Q: The target is integration host factor subunit alpha: MNKAHIVESLRRKFSSEGAGKPVQRPLFPEMQSRGLTKRRAAQIVDSLFEIIKGRLEKGEDVLITGFGRFKVRFKWARKGRHPQTGESIIIPSRKTVVFQASRKLKDKINGVEDKKPGARS

The starting binder is this nanobody: EVQLVESGGGVVQPGGSLRLSCAASGFDFDREDMYWYRQAAGIERELIASIDFDGDTNDADSVKGRFTISRDNSENTMYLQMNSLRAEDTGLYYCVKVNVYDIATGGLSSVWGQGTLVTVSS

Backbone model:
């Protein structure tokens, strides 16, 4: 699944072709008339990812409640071992991004029915 | 309310040891990466150690081999064991929870403790 497939799925969900009418008033007036255009859906998806990227670039984690959290980690340079020779080497400092799934997402992926009240995130 | 409370600071001779604690409340501590910063007089705050929610640690070169960061998730507490203390380690020590941007609300949150003072005097 790529970004174009996500855009089309979003378009269908907020159009008269999907499960009928929107459940509630759209967030934007232009979505009210005949549903969400492909171009507007693409702009929304692009904006979402640009917001996420911009916050991560600043070193901020990005929380999407009910989905998960993108975490920025800074790692100092440290000694490591060369995988072929075993020699001590310097692993350079770096930033990485890790995804931490929400409890809701983990439960959905695992299909677990025995999750009881009080275990939600 | 989210709170971080540092303790364990004090006055110690060079070469001495101290153990700092950071008691956390108001959030799911097990799911957070945690950080120790320090600030000497007239200097910018310096990140000195971090511990991931998985338990992986990272140290700045200035403290490597002398300081050990750890956590106890059952007590919602992070620790900094400081050994072989030097005059340069004098400063105010903060525990920190990272900045989190909530995309649904547009809210940005970060939490700093009030700090615990460490003085290494000869």
């Amino acid at each position: 699944m790529n970004k174009a497939h996500i855009v089309e799925s979003l378009r269908r969900k907020f159009s008269s072709e999907g499960a009928g009418k929107p459940v509630q008033r759209p967030l934007f007036p232009e979505m009210q008339s005949r549903g969400l255009t492909k171009r507007r859906a693409a702009q929304i998806v692009d904006s979402l990812f640009e917001i996420i990227k911009g916050r991560l670039e600043k070193g901020e984690d990005v929380l999407i409640t009910g989905f998960g959290r993108f975490k920025v980690r800074f790692k100092w340079a440290r000694k490591g071992r060369h995988p072929q020779t075993g020699e001590s080497i310097i692993i350079p400092s770096r930033k990485t991004v890790v995804f931490q799934a929400s409890r809701k997402l983990k439960d959905k992926i695992n299909g677990v029915e025995d999750k009881k009240p009080g275990a939600r995130s | 309310e989210v709170q971080l409370v540092e303790s364990g600071g004090g006055v110690v001779q060079p070469g001495g040891s101290l153990r700092l604690s950071c008691a956390a409340s108001g959030f799911d501590f097990d799911r957070e990466d945690m950080y120790w910063y320090r600030q000497a007089a007239g200097i910018e705050r310096e990140l000195i150690a971090s511990i991931d929610f998985d338990g992986d640690t990272n140290d700045a070169d200035s403290v490597k081999g002398r300081f050990t960061i750890s956590r106890d998730n059952s007590e919602n507490t992070m620790y900094l064991q400081m050994n072989s203390l030097r005059a340069e380690d004098t400063g105010l020590y903060y525990c920190v929870k990272v900045n989190v941007y909530d995309i649904a609300t547009g809210g940005l949150s970060s939490v700093w403790g009030q700090g615990t003072l460490v003085t290494v005097s000869s």

A: Every structure and every verdict on binding here comes from computation, with no experimental measurement behind it.

Q: The first step is D102F in CDR3, numbering straight along the nanobody chain. How does it fare?

A: It ranks lower than the starting design, which remains the incumbent. The binder's D102 only grazes the target's L63 and T65, yet with phenylalanine there the complex has no reliable predicted arrangement. Such light contacts do not explain the drop.

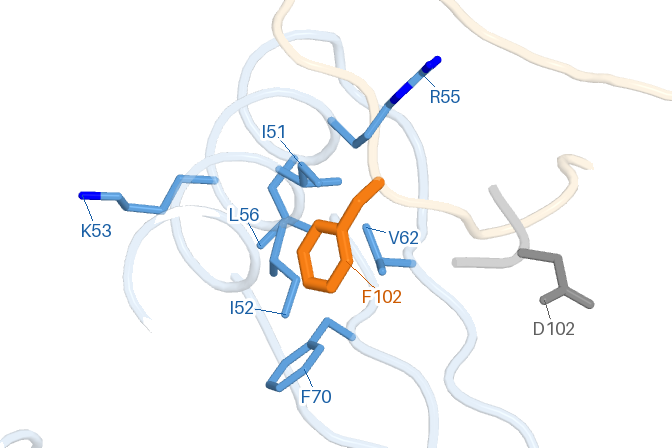
D102F is shown with the variant laid onto the earlier pose, the old side chain gray, the new one orange, and target residues including I52, R55 and V62 blue. Here and below, any dashes link polar atoms that lie close in one sampled model; the description keeps to bonds found in a majority of the models.

Q: What about D33Y, in CDR1?

A: The ranking hardly moves, so the incumbent stays. The binder's D33 forms a salt bridge with the target's R73, whereas tyrosine rests against that arginine and hydrogen-bonds to the backbone of target F74. Nearby, binder D28 loses its salt bridge to target R103, and binder R31 loses hydrogen bonds to target Q100 and A101. The gains and losses may simply cancel.

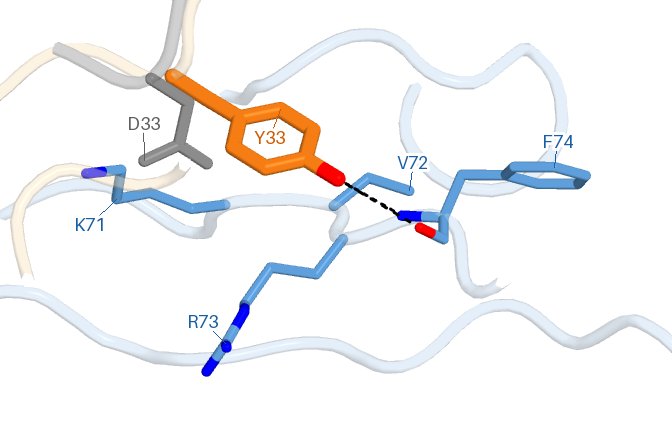
D33Y appears beside the target's K71, V72, R73 and F74.

Q: How does N58D in CDR2 do?

A: It ranks far higher and becomes the incumbent. The binder's N58 lies against the target's K75 and W76. Aspartate keeps the contact with W76 and adds a hydrogen bond to its backbone. The two side chains are nearly the same shape, so the gain plausibly comes from that bond and from bringing a negative charge to a stretch of target rich in lysine and arginine.

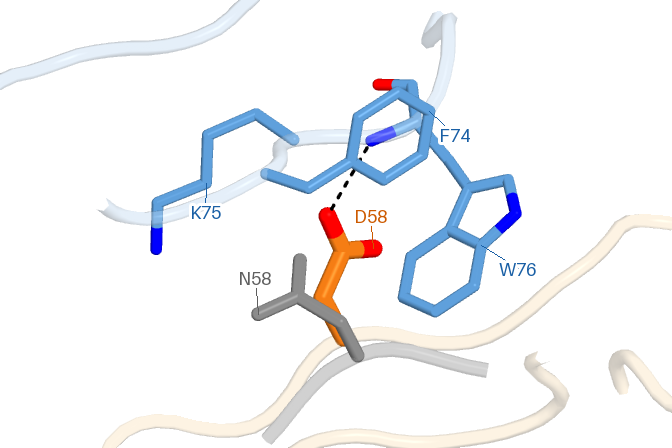
N58D is drawn with the target's F74, K75 and W76.

Q: With N58D in place, what does D102L do?

A: This variant ranks far lower. The aspartate's faint contact with the target's L63 and T65 gives way to a complex that cannot be placed with confidence. Leucine and phenylalanine are both hydrophobic and both do worse here, which suggests that the loop needs the aspartate for its shape or its exposure to water, though the contacts cannot settle that.

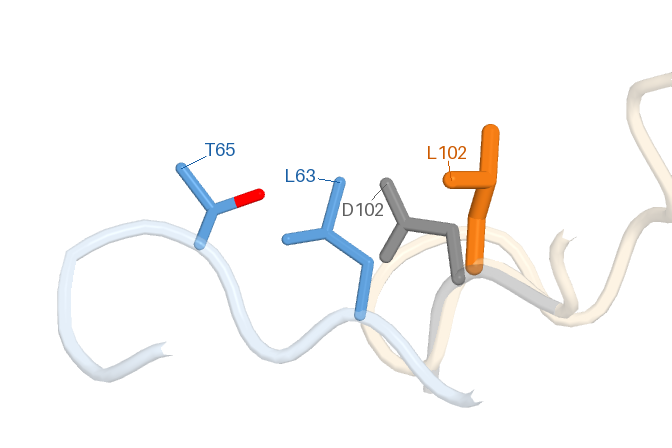
D102L is seen near the target's L63 and T65.

Q: And the neighbouring change, I103Q?

A: It falls far below the incumbent. The binder's I103 nestles among the target's L48, I51, I52, V62 and I64, a hydrophobic patch where a helix meets a strand, while its backbone hydrogen-bonds to that of target L63. With glutamine, no dependable pose emerges. A polar amide is probably a poor fit among side chains that offer it no hydrogen-bonding partner.

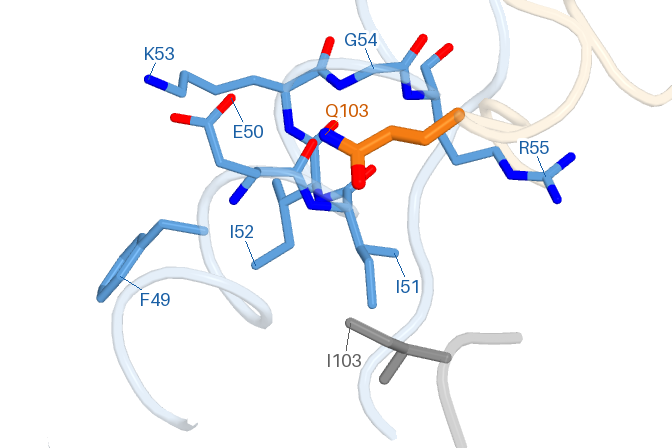
I103Q is laid onto the earlier design's pose, with target residues including I51, I52 and R55.

Q: What happens with F53Y in CDR2?

A: It ranks about level, and the change is not kept. Both rings lean on the target's K71 and Q100, so the added hydroxyl seems to contribute little. A salt bridge appears between binder D56 and target K75 without noticeably lifting the design.

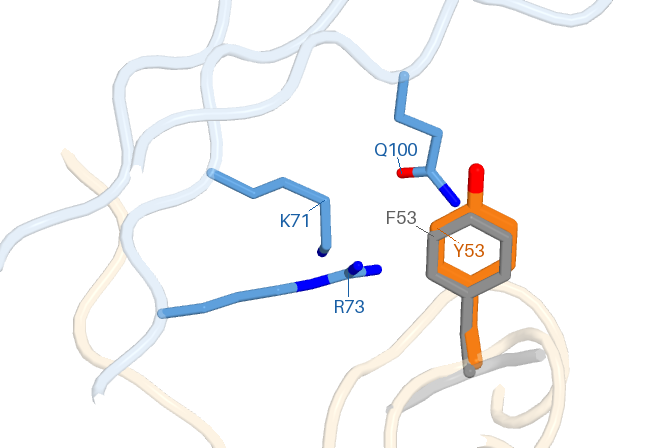
F53Y is shown with the target's K71, R73 and Q100.

Q: Where does D59I, also in CDR2, land?

A: Lower than the incumbent. Aspartate and isoleucine alike just brush the target's W76, so the contacts offer no explanation. One possibility is that a branched hydrophobic side chain is unwelcome where the target does so little to bury it.

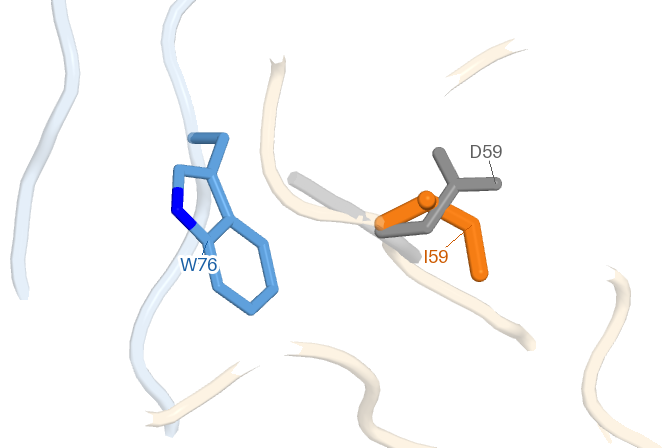
D59I is pictured next to the target's W76.

Q: How about V98A in CDR3?

A: That ranks higher, and it joins N58D in the incumbent. The binder's V98 presses against the target's D61, while alanine only skims target D61 and R69. Binder D33 also gains a salt bridge to target K71. Removing hydrophobic bulk from beside a charged residue may let the neighbouring loops settle more favorably.

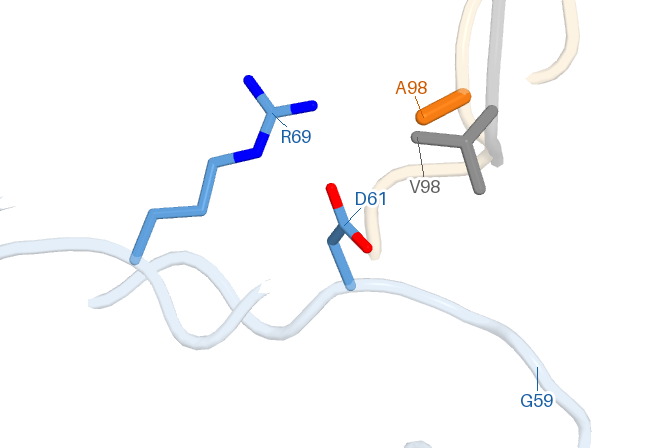
V98A appears with the target's G59, D61 and R69.

Q: On that background, what comes of D33N?

A: The design ranks lower, so the aspartate stays. The binder's D33 now bridges to both K71 and R73 on the target, whereas asparagine makes only glancing contact with target K71 and V72. Binder R31 also loses a backbone hydrogen bond to target Q100 and its contact with target R103. New contacts, from binder D54 to target R73 and from binder D58 to target K75, apparently do not compensate. Losing the charge seems costly unless the replacement makes substantial contacts of its own, as tyrosine does in the starting design.

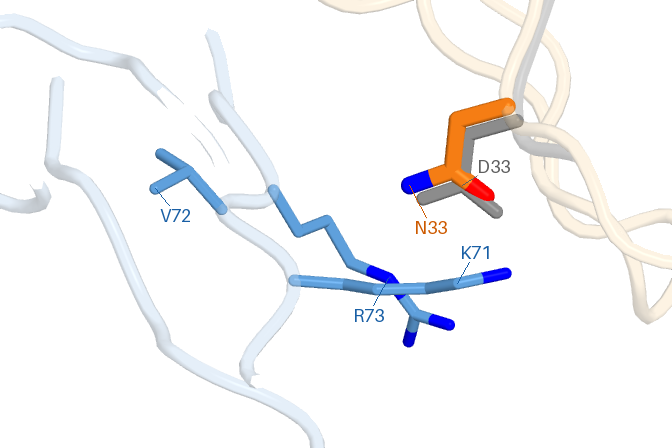
D33N is drawn alongside the target's K71, V72 and R73.

Q: What is the result of D59R?

A: It is roughly a tie, and the incumbent is unchanged. Arginine, like aspartate, scarcely reaches the target's W76. Since reversing the charge is tolerated while isoleucine ranks lower, this binder position may depend more on being polar than on carrying a particular charge.

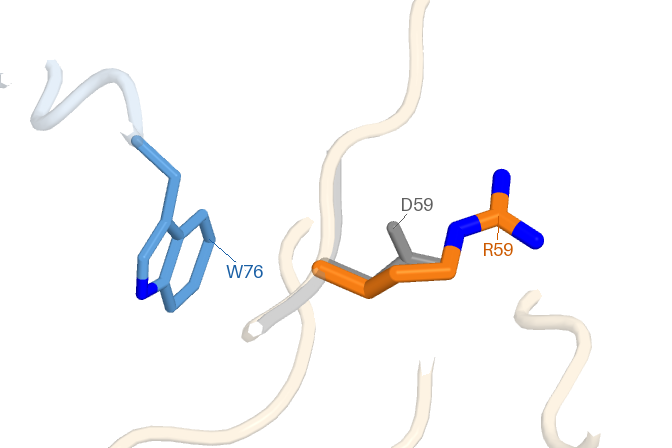
D59R is shown beside the target's W76.

Q: And F53S?

A: Serine ranks higher and is carried forward with N58D and V98A. The phenylalanine ring lies against the target's K71 and Q100; serine gives that up and hydrogen-bonds to the same lysine. Next door, binder D54 gains a salt bridge with target R73. Since tyrosine also has a hydroxyl but brings no gain, the likely advantage is a small polar side chain that leaves room for charged groups to pair.

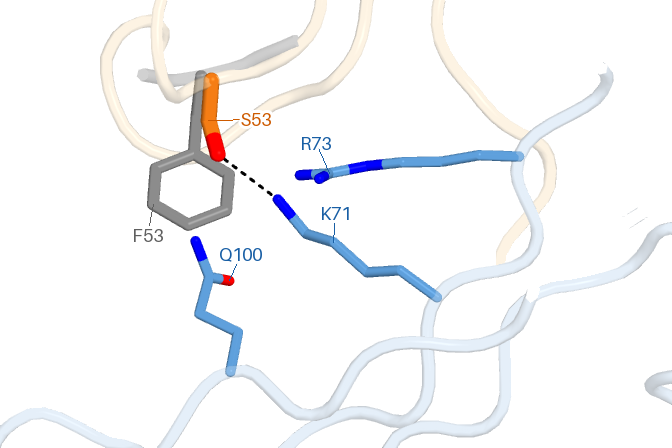
F53S is seen with the target's K71, R73 and Q100.

Q: How does I103Y compare with that incumbent?

A: It ranks lower. Tyrosine keeps the backbone hydrogen bond to the target's L63 and still meets target L48, I51, I52 and I64, but it lacks isoleucine's contact with target V62. Binder V100 also comes away from target D61. The patch appears to accommodate an aromatic ring more readily than glutamine, while fitting the compact, nonpolar isoleucine best.

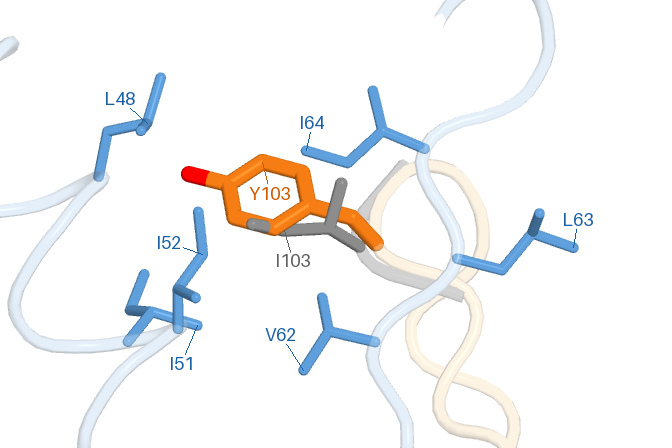
I103Y is drawn among the target's L48, I51, I52, V62, L63 and I64.

Q: What does Y101K, in the same loop, do?

A: It sends the design far lower. The binder's Y101 rests on the target's R55, and its backbone pairs with that of target D61 and L63. Lysine holds no lasting contact with the target. Binder N99 loses its backbone bond to target D61, binder I103 loses target L48, and binder V100 moves from target D61 to R73 and F74. A positive charge near the target's R55 may be pushing the loop out of place.

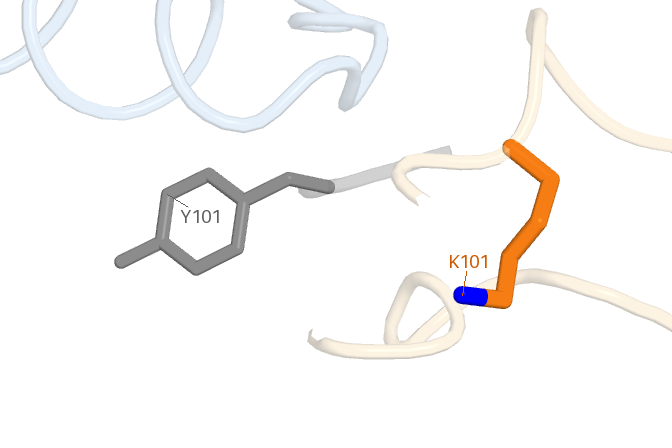
Y101K is shown with the old binder laid onto the new pose and no target residue close enough to draw.

Q: And the opposite charge, Y101E?

A: Glutamate also ranks far lower. In place of the tyrosine's contact with the target's R55 and its backbone pairing, there is no trustworthy pose at all. Charge repulsion therefore cannot account for both results. More likely, the flat ring lying against the arginine steadies the loop in a way that neither flexible, charged side chain can.

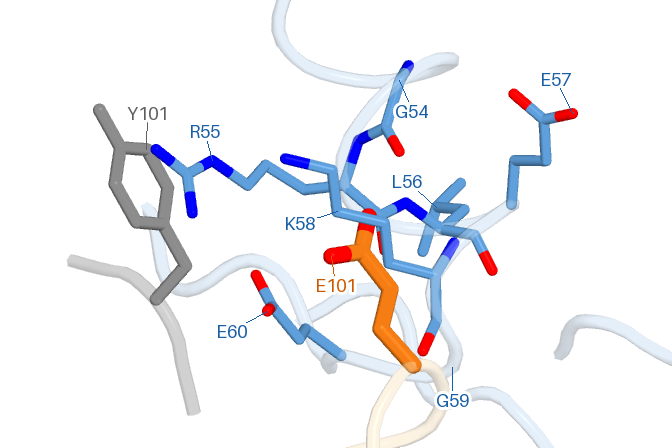
Y101E is laid onto the earlier design's pose, beside the target stretch from G54 to E60.

Q: How does V100D turn out?

A: It ranks far below the incumbent. The binder's V100 sits against the target's D61 and L63. Aspartate gains a salt bridge to target R69, but gives up that snug contact and puts its negative charge close to target D61. The repulsion and the lost hydrophobic contact probably outweigh the new bridge.

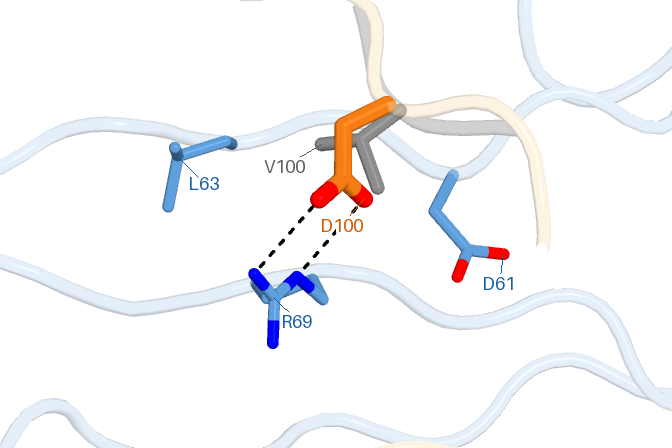
V100D appears with the target's D61, L63 and R69.

Q: Which design stands best overall?

A: The one carrying F53S+N58D+V98A, which ranks far higher than the start and has a confidently predicted interface. Its sequence is: EVQLVESGGGVVQPGGSLRLSCAASGFDFDREDMYWYRQAAGIERELIASIDSDGDTDDADSVKGRFTISRDNSENTMYLQMNSLRAEDTGLYYCVKANVYDIATGGLSSVWGQGTLVTVSS

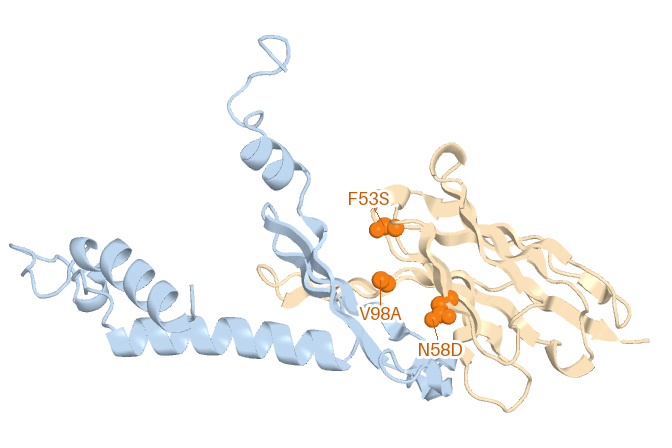
The whole final complex is shown with the target pale blue, the binder pale orange, and the side chains that differ from the start as orange spheres.

Q: So what does this target want from a binder?

A: The predictions favor a CDR3 that runs along the target's strand at D61 and L63, paired through the backbones of binder N99, Y101 and I103. Its preferred side chains are a small hydrophobic one at 100, an aromatic ring at 101 against target R55, and isoleucine at 103 in the hydrophobic patch. Alanine is preferred to valine at 98, and aspartate is best kept at 102 despite its slight contact.

In CDR1 and CDR2, they favor acidic and small polar residues facing the target's basic surface. Binder D28 and D30 pair with target R103, binder E32 with target R69, binder D33 with target K71 and R73, and binder D52 and D54 with target R73. Serine at binder position 53 hydrogen-bonds to target K71, and aspartate at 58 bonds to the backbone of target W76, which also rests against the binder's framework residues L47 and A60.

What the predictions disfavor in the binder is a charge of either sign at 101, aspartate at 100, glutamine or tyrosine at 103, bulky hydrophobic residues at 102, isoleucine at 59, and removing the charge at 33 without supplying other contacts in its place.